Editing an antibody Fv against the Alg44 PilZ domain

The target is the PilZ domain of the alginate biosynthesis protein Alg44 from Pseudomonas syringae pv. tomato: QRQHARIKIPAKLRLLNDKPNAPLVRIEDLSAGGLSFVAPAGLAYTTGEVIKGRLQFLIDNLGLAMDVEMQVRSVDTASGRVGCQFQNLEAQDIATLRHLIT

The starting Fv is: VH: EVQLVQSGAEVKKPGSSVKVSCKASGYTFTYYLMHWVRQAPGQGLEWIGEIDPDDGETKYNQKFKDRATLTVDKSTSTAYMELSSLRSEDTAVYYCAREPNITSDKADAVWGQGTLVTVSS VL: DIQMTQSPSSVSASVGDRVTITCKASQSIRNYLAWYQQKPGKSPKLLIYKASYRASGVPSRFSDSGSGTDFTLTISSLQPEDFATYFCQQYSSLFLTFGGGTKVEIK

Numbering is sequential along each chain, with binder residues marked VH or VL. Nothing here is measured experimentally; structures and binding effects alike are computational predictions.

At the starting site, acidic VH residues meet target Lys12, Arg14 and Arg26, while VH Tyr31 lies against the target loop from Asn21 to Pro23. VL covers the target from Asn61 to Asp67 and reaches target Arg54, Glu90 and Asp93. Each trial edits the best design so far and is compared with it. Only predicted improvements carry forward.

Trial 1 is VH p.Asp55Glu + VL p.Ser92Tyr + VL p.Leu94Ala, and predicted affinity stands far below that of the start. VH Asp55 originally forms salt bridges with target Lys12 and Arg26, VL Ser92 grazes target Arg54 and Ala65, and VL Leu94 rests on target Gln56, Gly63 and Leu64. Alanine offers much less nonpolar surface, which may matter, but the variant cannot be placed reliably enough to assign blame.

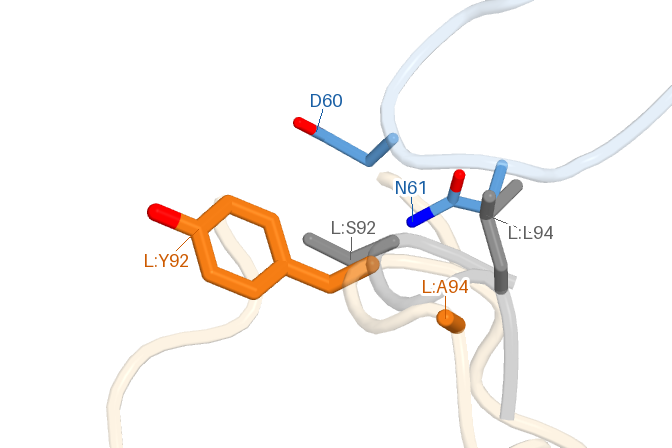
VL p.Leu94Ala + VL p.Ser92Tyr are shown with target Asp60 and Asn61, the old binder overlaid on the new pose, with old side chains gray, new ones orange and target residues blue. Only one of the repeated predictions is pictured each time, with dashes for its possible hydrogen bonds; the text follows the consensus of the predictions, so the two can differ.

Trial 2, VH p.Thr103Ser + VL p.Tyr32Gln + VL p.Phe95His, has about no effect on predicted binding. VL Gln32 gives up the tyrosine's hold on target Asp67, and VL His95 loses the packing from target Asn61 to Gly63. The Fv sits differently, however. Where VH Thr103 only brushes target Asn17, the serine lies against target Asp67 and hydrogen-bonds to its backbone, perhaps compensating.

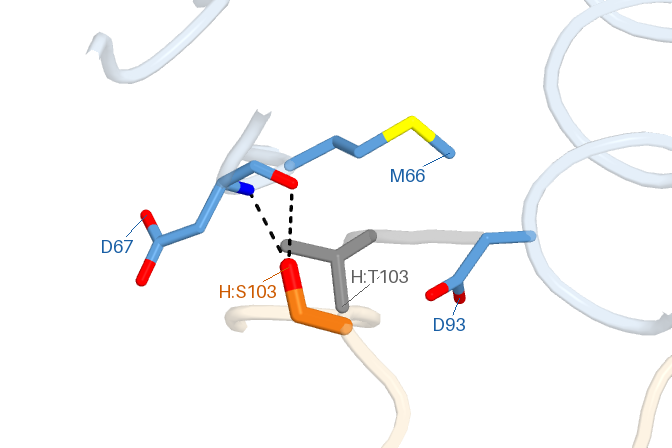
VH p.Thr103Ser is shown with target Met66, Asp67 and Asp93, the old binder overlaid on the new pose.

Trial 3 is VH p.Ser104Thr + VL p.Phe95Arg, and modelled target engagement improves. The local contacts do not explain why: VH Thr104 trades a hydrogen bond to target Asp18 for a faint contact with Lys52, and VL Arg95 keeps only the packing against target Leu62. The gain may come from a shift in pose, in which VL Arg30 reaches target Leu64 and the Ala65 backbone and VL Asn31 hydrogen-bonds to target Glu90, although VH lets go of target Leu24 and Arg26. Both edits carry forward.

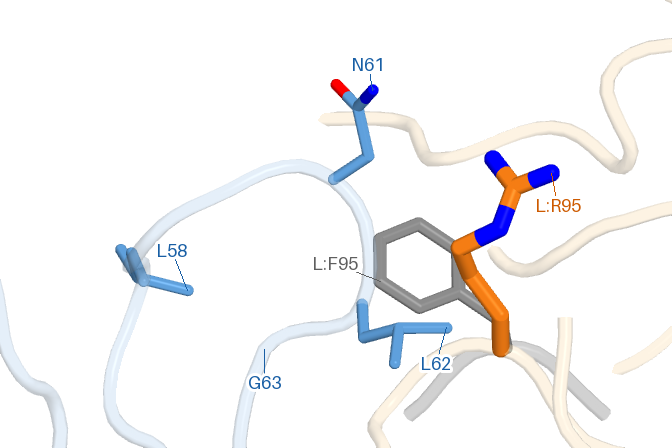
VL p.Phe95Arg is shown with target Leu58, Asn61, Leu62 and Gly63.

Trial 4 is VH p.Thr103Phe + VL p.Tyr32Arg + VL p.Arg95Phe, and predicted affinity falls far below that of the best design so far. No dependable pose emerges. Beforehand, VH Thr103 is peripheral and VL Arg95 leans on target Leu62, whereas VL Tyr32 lies across target Ala65, Met66, Asp67 and Asp93, hydrogen-bonding to the aspartates. Exchanging that ring for a flexible cation is a plausible cause, as is the added bulk at VH 103.

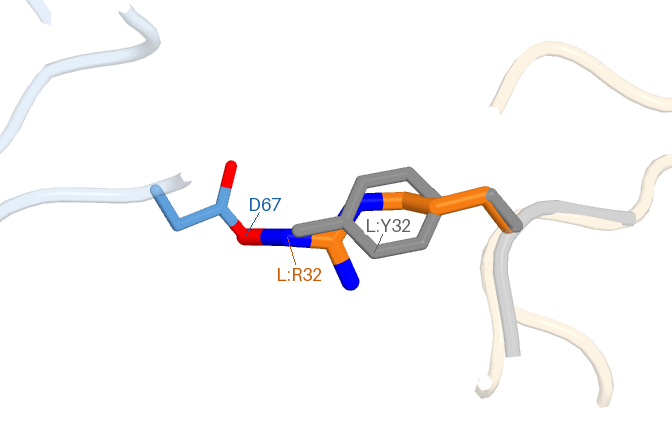
VL p.Tyr32Arg is shown with target Asp67, the old binder overlaid on the new pose.

Trial 5, VL p.Asn31Lys + VL p.Tyr32Met, is computed to be strongly unfavorable. It replaces both the asparagine bonded to target Glu90 and the tyrosine bonded to target Asp67 and Asp93. Methionine can pack but has no hydroxyl to donate a hydrogen bond, though without a trustworthy pose that explanation is tentative.

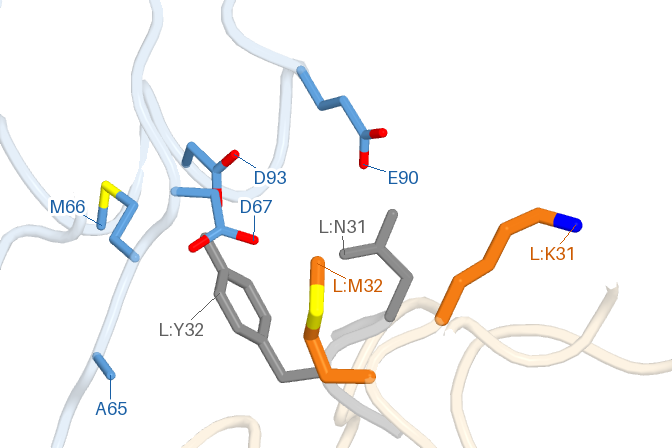
VL p.Asn31Lys + VL p.Tyr32Met are shown with target Ala65, Met66, Asp67, Glu90 and Asp93.

Trial 6 is VH p.Thr103Gly + VL p.Ser93Thr + VL p.Arg95Phe, and modelled engagement improves slightly. VH Gly103 stays at the fringe, and VL Thr93 leaves target Leu62 to graze Gly63. The restored VL Phe95 covers both those target residues, so this reversion alone is unlikely to explain trial 4. Elsewhere, VH Leu33 regains target Leu24, the VL Tyr91 backbone regains target Arg54, and VL Leu94 makes a backbone hydrogen bond with target Gly63, while the contacts added by VL Arg30 and Asn31 in trial 3 disappear. All three edits carry forward.

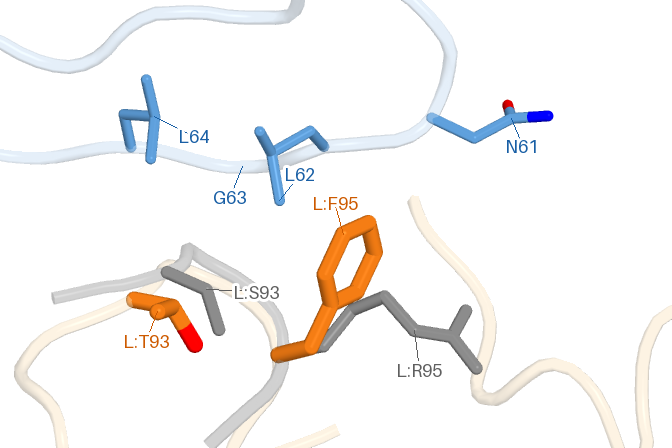
VL p.Arg95Phe + VL p.Ser93Thr are shown with target Asn61 through Leu64.

Trial 7 is VH p.Tyr31Ile + VL p.Tyr32Asp, and expected affinity stands far below that of the best design so far. VH Ile31 keeps the backbone hydrogen bond to target Arg14 and contact with Asn21 and Pro23, but loses Ala22. VL Asp32 gains a salt bridge to target Arg54, yet puts a negative charge beside target Asp67, the tyrosine's hydrogen-bond partner. Repulsion and lost packing probably outweigh the new bridge.

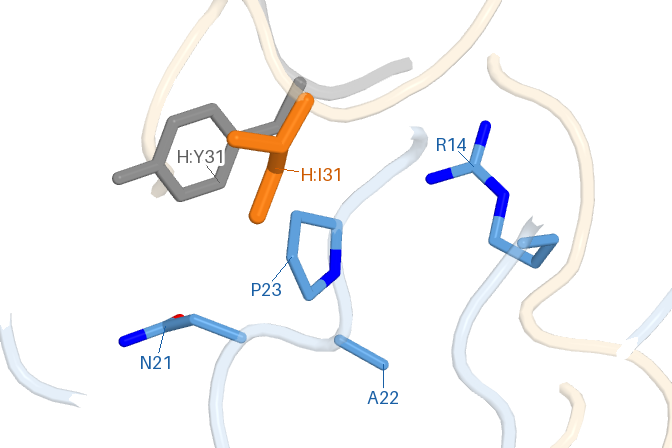
VH p.Tyr31Ile is shown with target Arg14, Asn21, Ala22 and Pro23.

Trial 8, VH p.Glu57Ile + VH p.Pro100Leu + VL p.Ser92Tyr, makes little difference to predicted binding. VH Ile57 loses the salt bridge to target Lys12 and the packing against Leu58, and VH 100 has no lasting contact either way. VL Tyr92 gains a backbone hydrogen bond with target Ala65, while VH Asn101 engages target Arg54 and VH Thr104 meets target Leu16. Gains and losses seem to cancel.

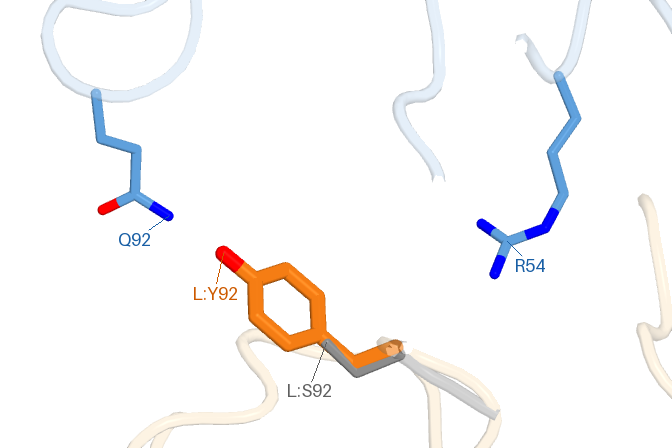
VL p.Ser92Tyr is shown with target Arg54 and Gln92.

Trial 9 is VH p.Lys59Phe + VH p.Ile102Tyr + VH p.Gly103Glu, and modelled engagement is reduced. VH Phe59 extends the lysine's contact with target Leu58 to Leu62 and Gly63, but VH Tyr102 loses even a light touch on target Leu16. VH Glu103 settles against that leucine with its charge near target Asp67, and the salt bridge from VL Lys50 to that aspartate disappears. Poor electrostatics may cancel more than the extra packing provides.

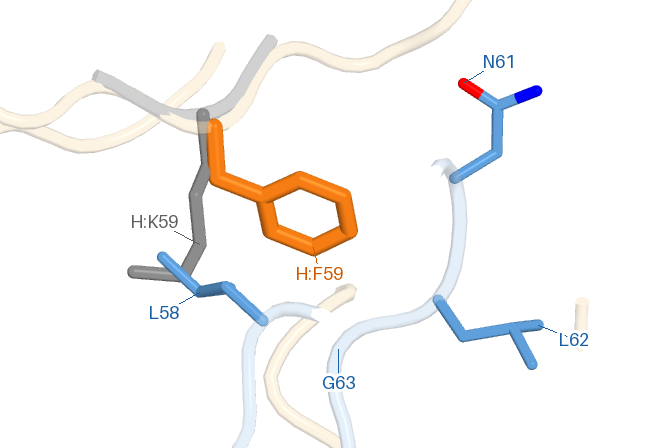
VH p.Lys59Phe is shown with target Leu58, Asn61, Leu62 and Gly63.

Trial 10 is VL p.Tyr32Arg + VL p.Leu94Gly, and predicted affinity lands far below that of the best design so far. The edits remove the ring lying against target Arg54 and Asp67 and the side chain covering target Gln56 and Gly63. Glycine may also loosen a backbone that bonds to the target, but the new placement is too uncertain to tell.

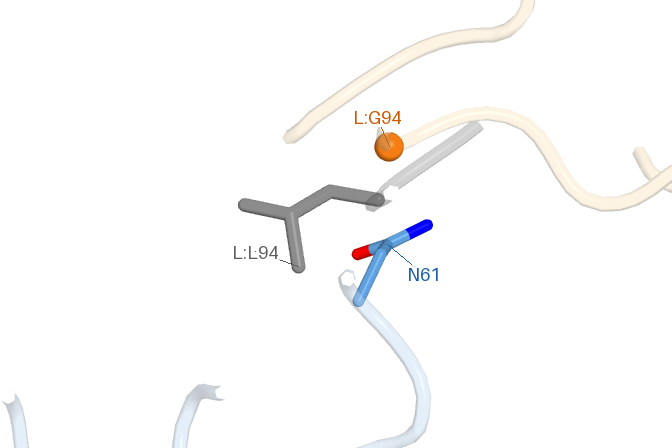
VL p.Leu94Gly is shown with target Asn61, the old binder overlaid on the new pose.

Trial 11, VH p.Glu57Asp + VL p.Tyr32Gln + VL p.Ser92Met, is roughly neutral for computed binding. VH Asp57 leaves target Leu58 but preserves the bridge to Lys12, and VL Met92 gains the backbone bond with target Ala65. VL Gln32 and Lys50 both lose target Asp67, while the glutamine hydrogen-bonds to target Arg54. Together with trial 2, this suggests that a neutral polar residue is tolerable at VL 32, at least alongside other edits.

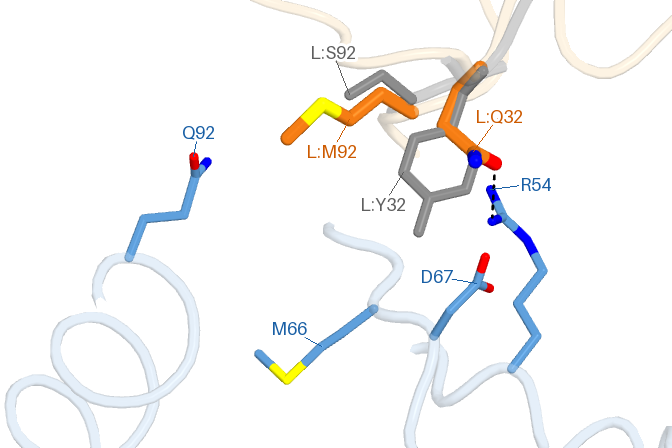
VL p.Tyr32Gln + VL p.Ser92Met are shown with target Arg54, Met66, Asp67 and Gln92.

Trial 12 is VH p.Tyr31Ile + VH p.Asp55Gln + VL p.Arg30Ser, and modelled engagement drops sharply. Besides removing the ring on the target's Asn21 loop, it neutralizes the VH partner of target Lys12 and the VL partner of target Glu90 and Asp93. Losing charge pairs on both chains is a reasonable suspect, though no reliable pose confirms it.

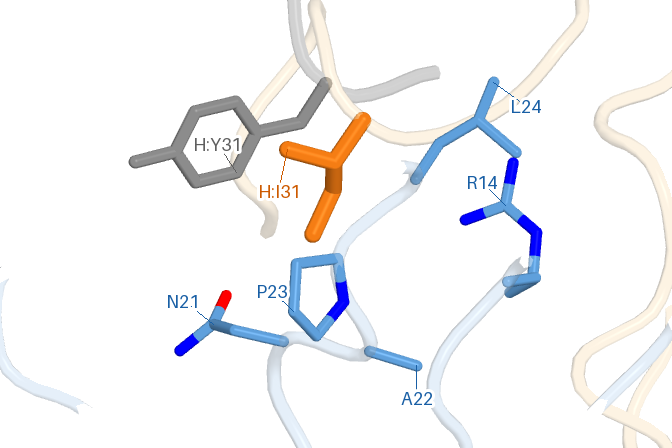
VH p.Tyr31Ile is shown with target Arg14 and Asn21 through Leu24.

Trial 13 is VH p.Tyr31Ile + VH p.Lys59Tyr, and predicted affinity stands far below that of the best design so far. The original residues contact the target's Asn21 loop and Leu58, respectively, and their replacements cannot be located with confidence. Every variant with VH Ile31 fares badly, which suggests that the broad ring matters, but that edit is never tested alone.

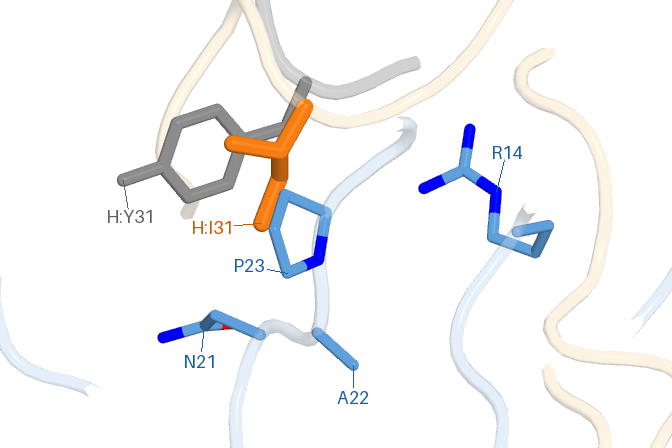
VH p.Tyr31Ile is shown with target Arg14 and Asn21 through Pro23.

Trial 14, VH p.Ile102Glu + VH p.Gly103Thr + VL p.Ser92Val, is favorable for predicted binding. All three positions previously only skim the target. Now VH Glu102 lies against target Leu16 and forms a salt bridge with Arg54, a pairing suited to a carbon chain tipped with an acid. VH Thr103 rests on target Asn17 and Asp18, hydrogen-bonding to the latter. Backbone hydrogen bonds join VL Val92 to target Ala65 and VH Thr104 to target Leu16. Together these apparently outweigh the costs at target Arg54, which loses its bond to VL Tyr91 and sits near the like charge of VL Lys50. The edits are kept.

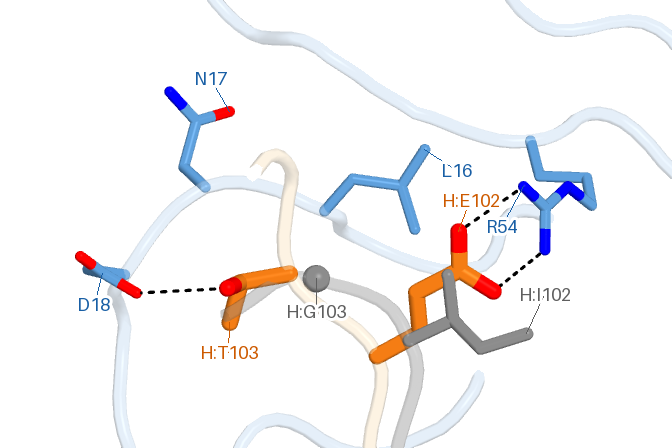
VH p.Ile102Glu + VH p.Gly103Thr are shown with target Leu16, Asn17, Asp18 and Arg54.

Trial 14 gives the best design overall: VH: EVQLVQSGAEVKKPGSSVKVSCKASGYTFTYYLMHWVRQAPGQGLEWIGEIDPDDGETKYNQKFKDRATLTVDKSTSTAYMELSSLRSEDTAVYYCAREPNETTDKADAVWGQGTLVTVSS VL: DIQMTQSPSSVSASVGDRVTITCKASQSIRNYLAWYQQKPGKSPKLLIYKASYRASGVPSRFSDSGSGTDFTLTISSLQPEDFATYFCQQYVTLFLTFGGGTKVEIK

Its net edits are VH p.Ile102Glu + VH p.Ser104Thr + VL p.Ser92Val + VL p.Ser93Thr. It is predicted to bind far better than the start, with a confidently modelled interface.

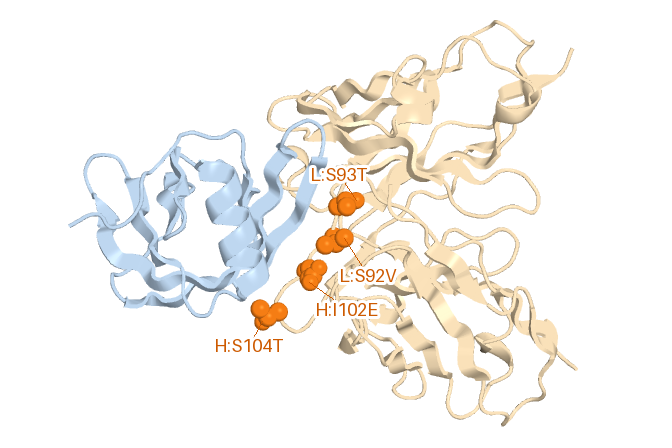
The whole final complex is shown with the target pale blue, the binder pale orange and side chains that differ from the start as orange spheres.

For this target, the predictions favor acids facing its basic residues: VH Asp52, Asp55 and Glu57 around target Lys12, VH Glu99 at target Arg14, and VH Glu102 at target Arg54. Of these, VH 57 appears forgiving. The target's acidic side suits bases, with VL Arg30 at target Glu90 and Asp93 and VL Lys50 at target Asp67.

They also favor tyrosines at VH 31 and VL 32, leucine at VL 94, and small polar residues at VH 103 and 104 along target Leu16 to Asp18. At VL 92, valine, methionine and tyrosine can each support a backbone bond to target Ala65, though that bond does not guarantee a gain. Since the edits always come in groups, the cautions are inferences: avoid placing acids beside target Asp67, putting a charged residue or methionine at VL 32, removing the VH Tyr31 ring, altering VH Asp55 or shrinking VL Leu94.